Editing a minibinder against a Clostridium NlpC/P60 protein

The target is an NlpC/P60 domain-containing protein from Clostridium sp.

Target sequence: MTQYVSNGSTSSNRPSRGGSGDSNVIAPPNASGSSIVGYAYKFLGVPYQWGGNGPNTFDCSGLTRYVYAANGINLPRVAQDQMNKGTPVSNPQPGDLVFFGSGGYAYHVGIYVGNNSYLHAPQDNEVVKISPMSRHDYIGARRY

Starting binder: SPFDEFVELAKKYPPGPEGEKELHKAFKKKQKKKNGEASDELIDDHFKEFLMAYKEAKKKGLIQ

Modelled complex:
């Protein structure tokens, strides 16, 4: 599978993919800088299941791992290890991982989507959704 | 939340290595019931991260 969409600005041996631009305008994330967020949005509404690896169900770190894998980045399976391996950032940007826990010990992770909000698989009997980051148990963000 | 469920389970067991061993067995049984395809390694990894967060939260007085 090749991802090379435009290598030469004047070469057009490959078909353009811009033929249906209006449908792309209605996609929730129109962030120019993060394919991670755009892909993550495809999973809104997918049921939570503990141990879920996608695409049919997810737990919190299963979702982040699935999304990042599609962008060529291999995350560890559980939230704590994802936090330990990532590069700390003080101000998350869209696509960064955000972690919740106590002290240096994470028990939940999601994908920052901007506007002080994150996309995550929250818990049993819920679906992948966007939630505000104003949680008492926020412990930091990581960039890969 | 999954962590809140863990906290309620953990409260049933005494602190220390023997209590944690019994808590681990109970956690594994519970998670297998939720997802019978989950590996023991995944269960053990989640147990470790939840246990460490639980201990830290208790130390800080955030959990009774």
């Amino acid at each position: 599978m090749t991802q090379y969409v435009s290598n030469g600005s004047t070469s057009s041996n490959r078909p353009s993919r811009g033929g249906s631009g209006d449908s792309n305008v209605i996609a929730p994330p129109n962030a120019s800088g993060s394919s991670i967020v755009g892909y993550a949005y495809k999973f809104l509404g997918v049921p939570y299941q503990w141990g879920g690896n996608g695409p049919n169900t997810f737990d919190c770190s299963g979702l982040t791992r699935y999304v990042y894998a599609a962008n060529g980045i291999n995350l560890p399976r559980v939230a704590q290890d994802q936090m330990n391996k990532g590069t700390p950032v003080s101000n998350p940007q869209p696509g960064d991982l955000v972690f919740f826990g106590s002290g240096g010990y994470a028990y939940h992770v999601g994908i920052y989507v901007g506007n002080n909000s994150y996309l995550h698989a929250p818990q049993d009997n819920e679906v992948v959704k966007i939630s505000p980051m104003s949680r008492h148990d926020y412990i930091g963000a990581r960039r890969y | 939340s999954p962590f809140d469920e863990f906290v309620e389970l953990a409260k049933k067991y005494p602190p220390g290595p023997e209590g944690e061993k019994e808590l681990h067995k109970a956690f594994k049984k519970k998670q297998k019931k939720k997802n019978g395809e989950a590996s023991d390694e995944l269960i053990d990894d989640h147990f470790k991260e939840f246990l460490m967060a639980y201990k830290e939260a208790k130390k800080k007085g955030l959990i009774q």

Every structure and binding outcome here is computed, not measured.

1. The starting design is our first reference, the design to beat. A57M replaces the binder's Ala57, whose backbone hydrogen-bonds to the target's Ser102. True or false: the variant is predicted to bind less tightly. True, far less tightly. Met57 rests against Ser102 without that bond, and the binder's Asn35 stops packing on the target's Trp50. The longer side chain may shift how the binder sits.

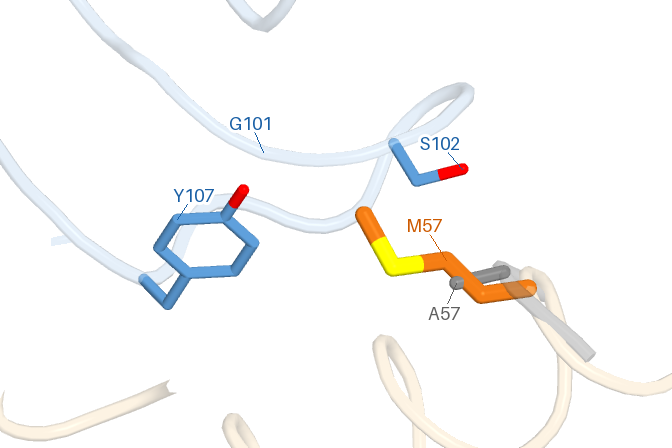
A57M near Gly101, Ser102 and Tyr107, with the old side chain gray, the new one orange and target residues blue. The close-ups each come from a single predicted structure, whose polar contacts are dashed; the text counts only contacts that most of the models share.

2. The binder's Leu42 packs against the target's Trp50 and Arg77. Where does L42N stand relative to the reference in predicted binding? Far behind, with no reliable placement on the target. A small polar amide is probably a poor substitute for leucine's greasy surface beside an aromatic ring.

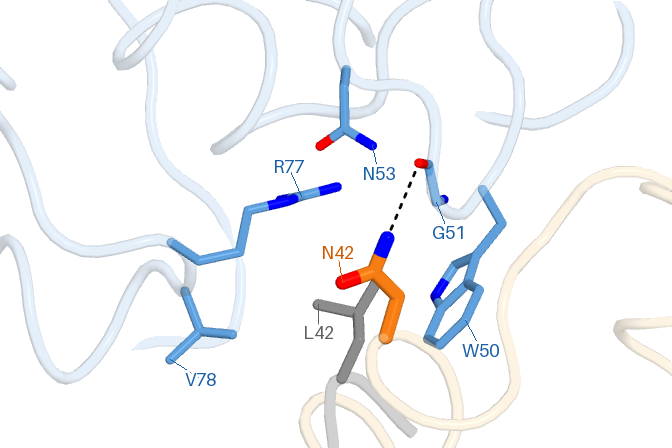
L42N with the target's Trp50, Arg77 and Val78.

3. The binder's Glu5 lies near the target's similarly charged Asp124, while its Lys60 grazes Ser102 and Gly103. Are E5R and K60R together likely to make it stickier? No, likely less sticky. Arg5 hardly reaches Asp124, and Arg60 stays as marginal as the lysine. Removing an apparent repulsion brings no salt bridge, though the contacts do not explain the decline.

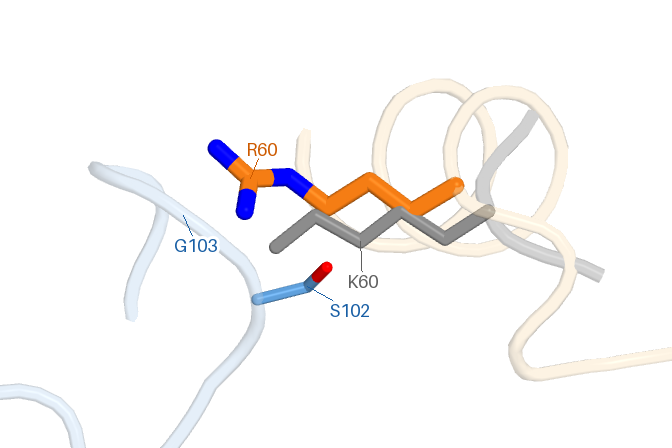
K60R with the target's Ser102 and Gly103.

4. Glu56, in the binder's third helix, lies against the target's Ser102 and Tyr105. Is E56P a predicted upgrade? No, a large downgrade. Pro56 keeps only Tyr105, although the binder's Glu49 picks up Tyr107. Proline lacks the backbone NH that a helix uses for hydrogen bonding, so it may distort this stretch.

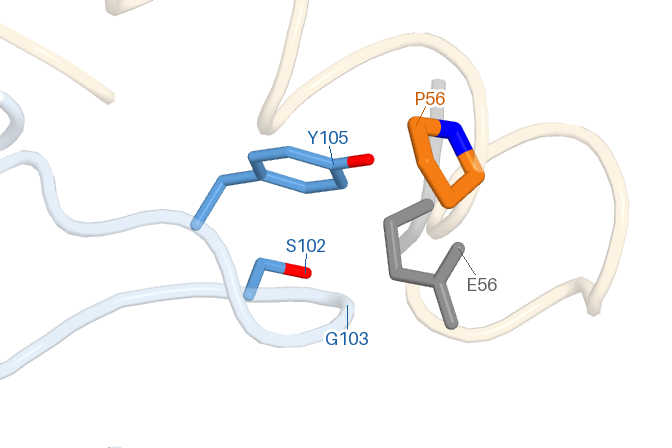
E56P with the target's Ser102, Gly103 and Tyr105.

5. The binder's Glu49 packs on the target's Val78 and Gln80 and hydrogen-bonds to the backbone of Ala79 and Gln80. Does E49Q make a better binder in the prediction? No, a much worse one. Gln49 keeps both bonds and the Gln80 contact, trading Val78 for Ala106 and Tyr107. A neutral amide may make weaker bonds than a carboxylate, but the contacts alone do not account for so large a drop.

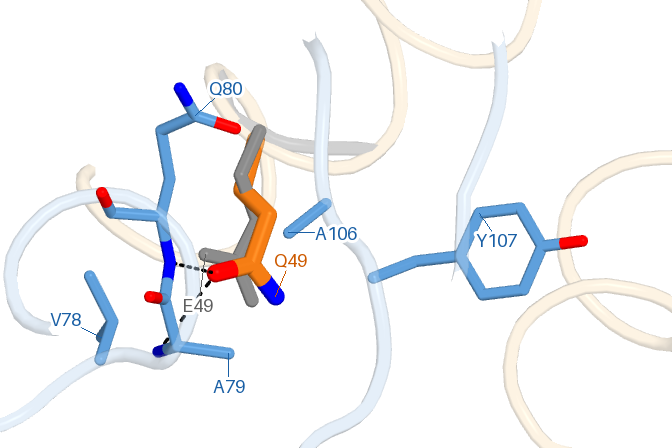
E49Q with the target's Val78, Ala79, Gln80, Ala106 and Tyr107.

6. S1G changes the binder's first residue, whose backbone hydrogen-bonds to the target's Gln123. True or false: modelled binding is weaker than the reference's. True, much weaker. Gly1 makes the same bond, so the contacts offer no explanation. Glycine's flexibility might loosen the start of the first helix.

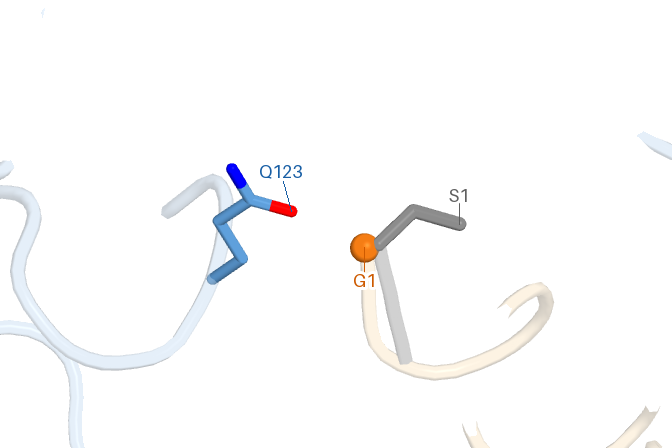
S1G with the target's Gln123.

7. The binder's Pro15 sits in a loop with no lasting target contact, and its Gln31 leans on the target's Trp50. Where does the prediction put P15A with Q31M? Far behind the reference, with no dependable bound arrangement. A more flexible loop or an altered contact with Trp50 could be responsible, and this pair cannot tell us which.

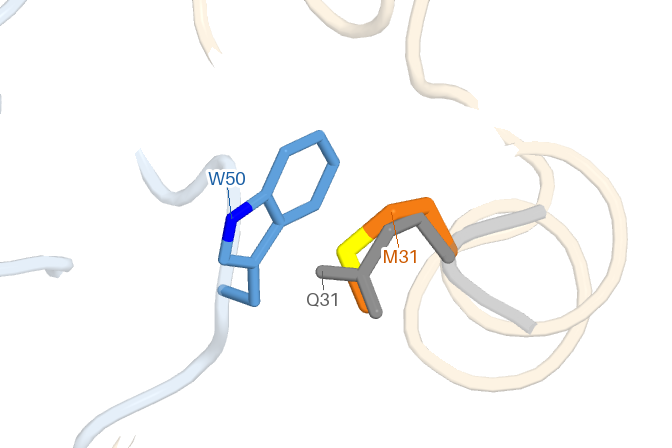
Q31M with the target's Trp50.

8. The binder's Glu49 meets the target's Val78, Ala79 and Gln80, while its Ala53 sits against Tyr105 and Tyr107. Are E49I and A53I together likely to make it stickier? No, likely far less sticky, and how the variant docks is uncertain. Isoleucine gives up glutamate's hydrogen bonds at 49 and may crowd the tyrosines at 53, but the two effects are not separated.

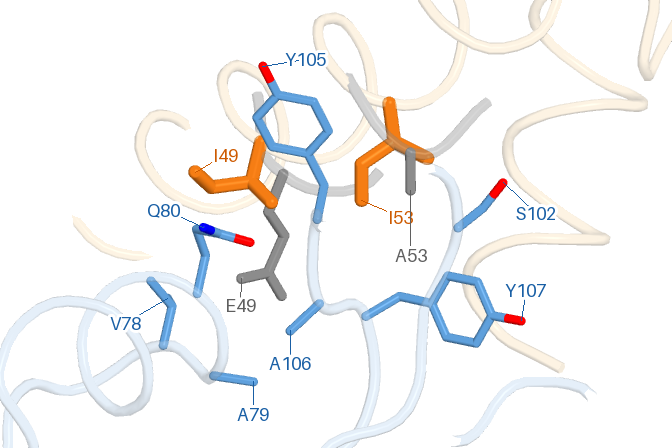
E49I and A53I with the target's Val78, Gln80, Tyr105 and Tyr107.

9. The binder's Asn35 touches the target's Trp50 and hydrogen-bonds to its backbone, and the binder's Phe50 packs on Tyr107. Is N35D with F50M a predicted upgrade? No, a steep downgrade, with no convincing complex. Aspartate cannot donate a side-chain hydrogen bond as asparagine can, and methionine lacks an aromatic ring. Either loss could matter.

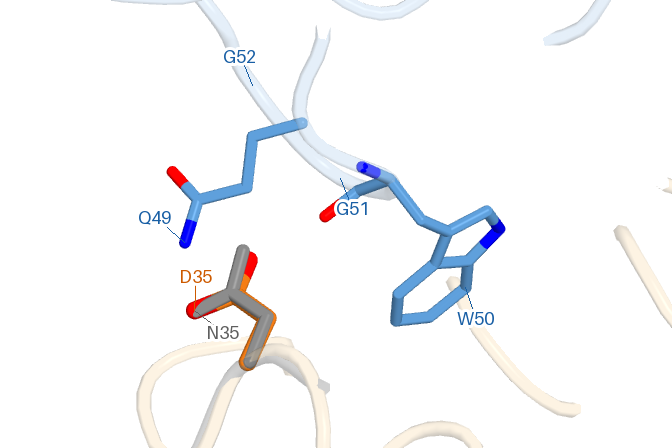
N35D laid onto the earlier design's pose, with the target's Gln49, Trp50 and Gly51.

10. A53K changes only the binder's alanine against the target's Tyr105 and Tyr107. Does it make a better binder in the model? No, a far worse one that finds no clear position on the target. Both isoleucine and lysine have now fared badly here, and this lone edit suggests there is little room beyond a methyl group.

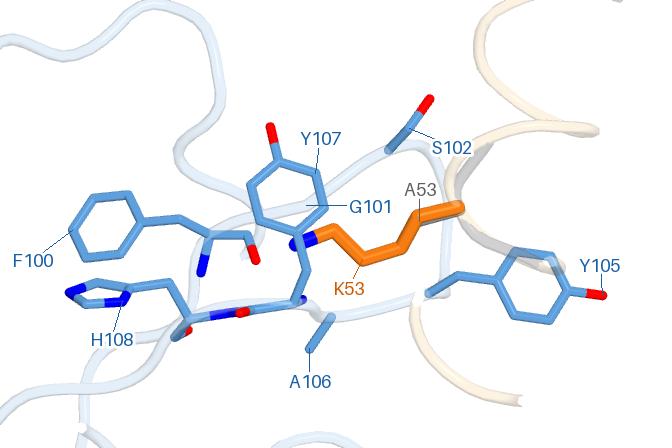
A53K laid onto the earlier design's pose, with the target's Tyr105, Ala106 and Tyr107.

11. N35Y replaces the binder's loop asparagine, which packs and hydrogen-bonds at the target's Trp50. True or false: the variant is expected to bind less tightly. True, by a wide margin, and its placement is unreliable. Tyrosine is probably too bulky to reproduce the compact amide's approach to the target backbone.

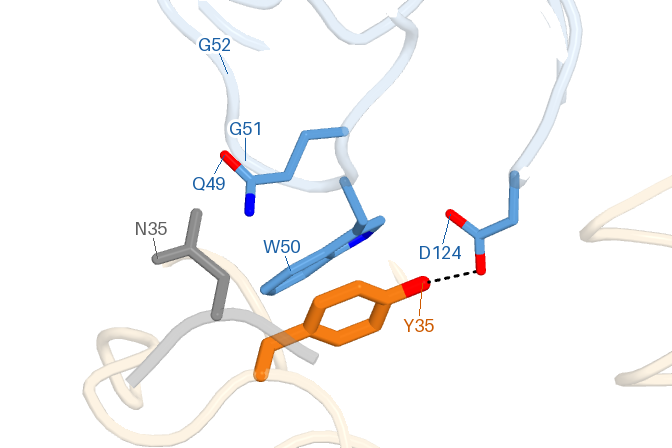
N35Y with the target's Gln49, Trp50 and Asp124.

12. His46, in the binder's third helix, packs against the target's Trp50 and Val78. Where does H46Y stand in predicted binding? Ahead of the reference. Tyr46 keeps both contacts and adds hydrogen bonds to the target's Asp59 and Ser61, while the binder's Glu49 gains Ala106 and Tyr107. The ring seems to preserve the packing while carrying a hydroxyl to polar groups that histidine does not reach. H46Y is carried forward as the new reference.

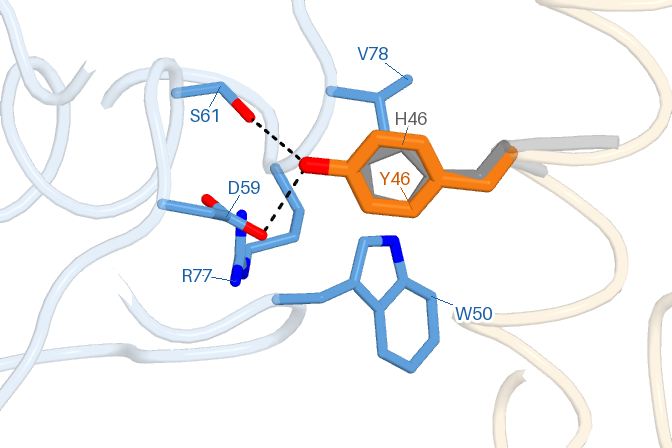
H46Y with the target's Trp50, Asp59, Ser61 and Val78.

13. Q31M, now alone on the new reference, replaces the binder's glutamine against the target's Trp50. Is it likely to make the binder stickier? No, likely much less sticky, with no trustworthy docking. It does harm without P15A, so it may also explain trial 7. Extra hydrophobicity beside tryptophan is no guarantee, and the polar amide may matter here.

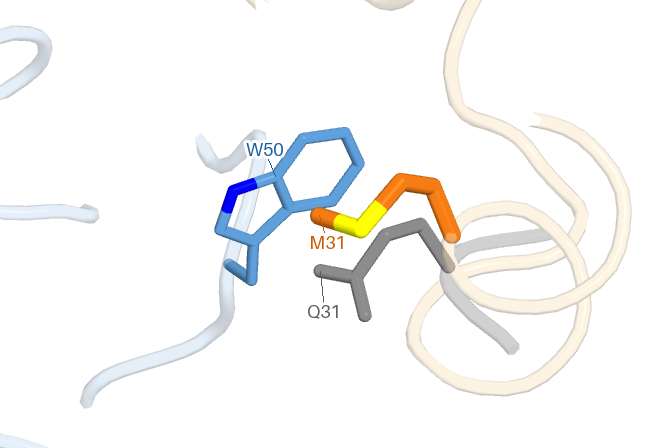
Q31M with the target's Trp50.

14. In the reference, the binder's Leu42 packs on the target's Arg77 and its Phe50 on Tyr107. Is L42Y with F50L an upgrade, as computed? No, a major downgrade that leaves the binding arrangement unresolved. Tyrosine may be too large at 42, or leucine may cover Tyr107 less well than a ring does. Neither edit is tested alone.

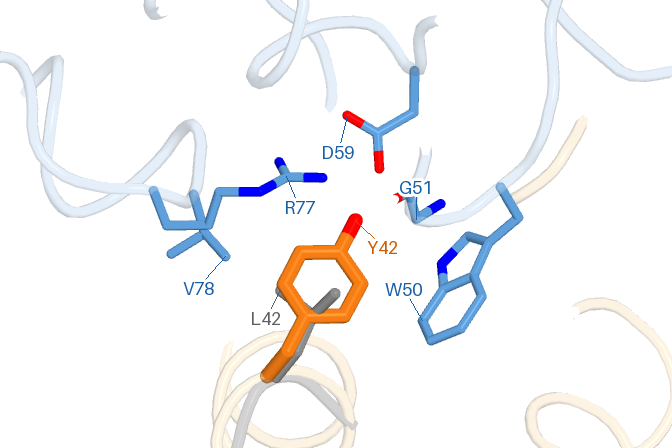
L42Y laid onto the earlier design's pose, with the target's Trp50, Arg77 and Val78.

15. The binder's Glu49 now bonds to the target backbone at Ala79 and Gln80 and packs on Gln80, Ala106 and Tyr107. Its Glu56 touches Ser102 and Tyr105. Do E49A and E56K make a better predicted binder? No, a much worse one. Ala49 only brushes Gln80, and Lys56 lies against Gly103 and Tyr105. Emptying a well-connected position is a plausible cause, though the charge reversal may contribute.

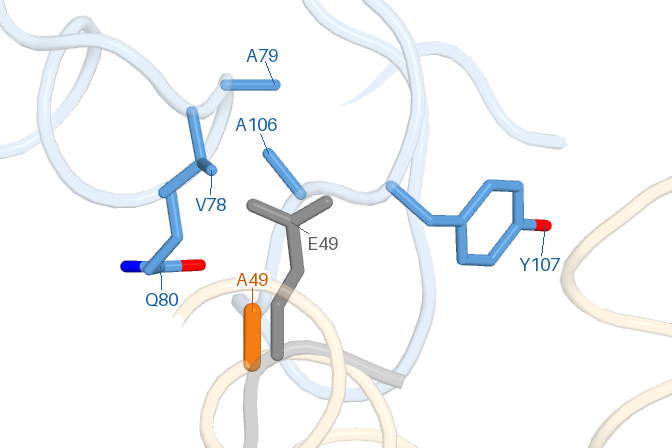
E49A with the target's Ala79, Gln80, Ala106 and Tyr107.

16. F3Y adds a hydroxyl to a ring in the binder's first helix that packs on the target's Tyr107. True or false: predicted binding is weaker. False; it is roughly equal. Tyr3 keeps the same contact, and its hydroxyl apparently finds no partner on the target. The reference keeps Phe3.

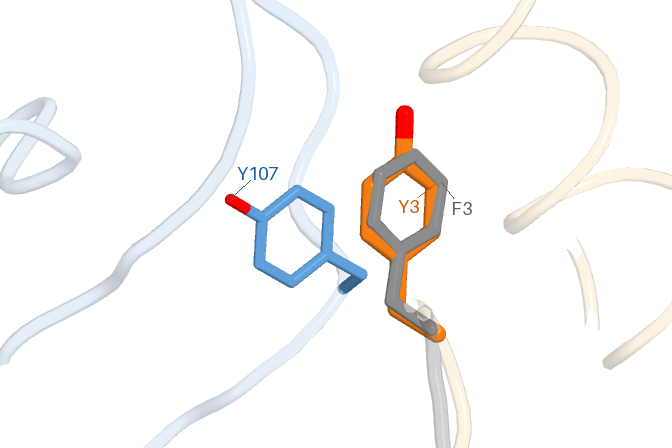
F3Y with the target's Tyr107.

17. The binder's Leu42 rests on the target's Arg77, and its Glu49 engages Ala79, Gln80, Ala106 and Tyr107. Where does L42R with E49S stand in modelled binding? Far behind the reference. The binder docks differently, with Arg42 bonding to the target backbone at Asn125, and Ser49 touching Lys129 and Ile130 and bonding to the latter's backbone. Repulsion from Arg77 or the smaller side chain at 49 could disfavor the original fit.

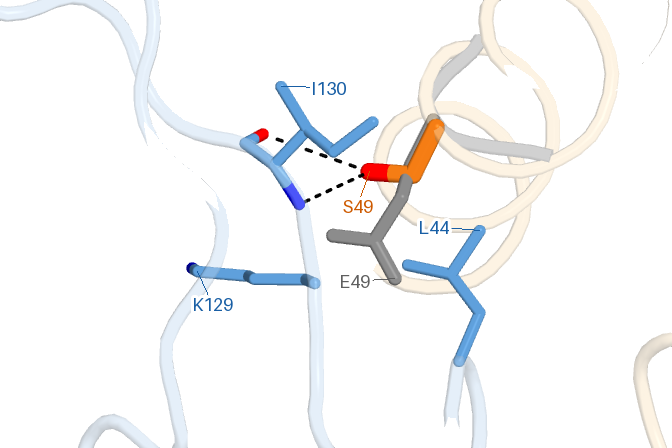
E49S with the old binder laid onto the new pose, near the target's Leu44, Lys129 and Ile130.

18. The binder's Glu49 bonds to the target backbone at Ala79 and Gln80 and packs on Gln80, Ala106 and Tyr107, while its Glu56 touches Ser102 and Tyr105. Are E49I and E56D together likely to make it stickier? Yes, likely stickier. Ile49 gives up the bonds and packs on Val78, Gln80 and Tyr107. The shorter Asp56 touches Ser102 and Gly103, hydrogen-bonding to the serine and the glycine's backbone. The binder's Tyr46 swaps its bond to Asp59 for one to Ala79's backbone. Hydrophobic packing and new polar contacts may both help, but neither edit can claim the gain alone. Trial 8's result may therefore reflect A53I, or the absence of Tyr46 and Asp56. Both edits are kept.

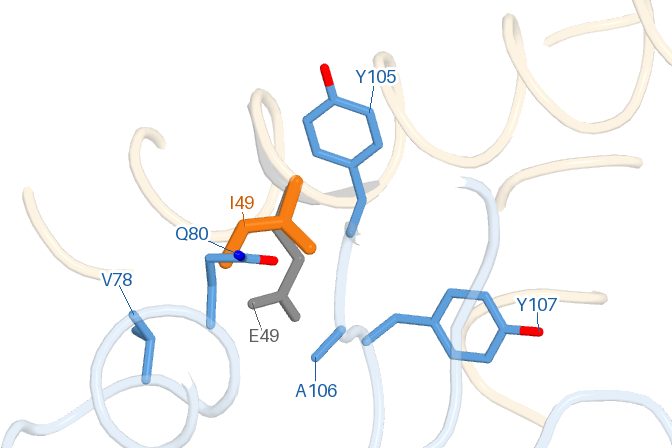
E49I with the old binder laid onto the new pose, near the target's Val78, Gln80 and Tyr107.

The best design combines H46Y, E49I and E56D. It is predicted to bind far better than the start, with a confidently modelled interface.

Final binder: SPFDEFVELAKKYPPGPEGEKELHKAFKKKQKKKNGEASDELIDDYFKIFLMAYKDAKKKGLIQ

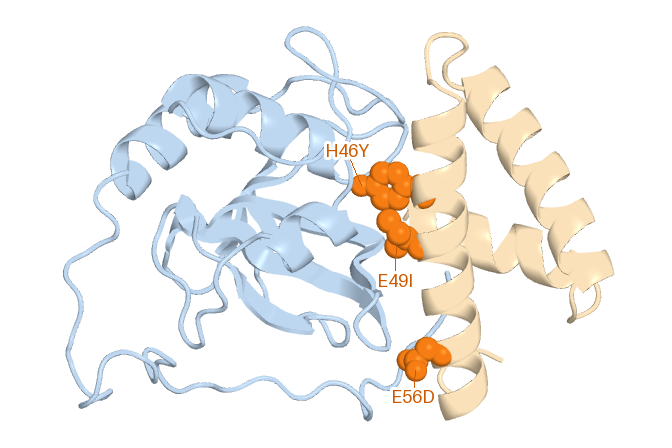
The final complex, with the target pale blue, the binder pale orange and side chains that differ from the start as orange spheres.

The predictions favor a binder that surrounds the target's Trp50 and lays its third helix across Val78, Gln80, Tyr105 and Tyr107. Around Trp50, they favor amides at binder positions 31 and 35, leucine at 42, and tyrosine at 46, which combines ring packing with hydrogen bonds. The binder's Lys34 adds a salt bridge to the target's Asp124.

Toward the target's Tyr107, they favor a small alanine at binder position 53 and accept either phenylalanine or tyrosine at 3. Phe50 is best retained, although it is only ever changed alongside another residue. Isoleucine at 49 is favored together with aspartate at 56, which bonds to the target's Ser102 and Gly103.

The predictions argue against bulk at binder positions 35, 53 and 57, methionine at 31, asparagine at 42, proline at 56 and glycine at 1. At 49, glutamine fares poorly, as do the pairs that put a small residue there.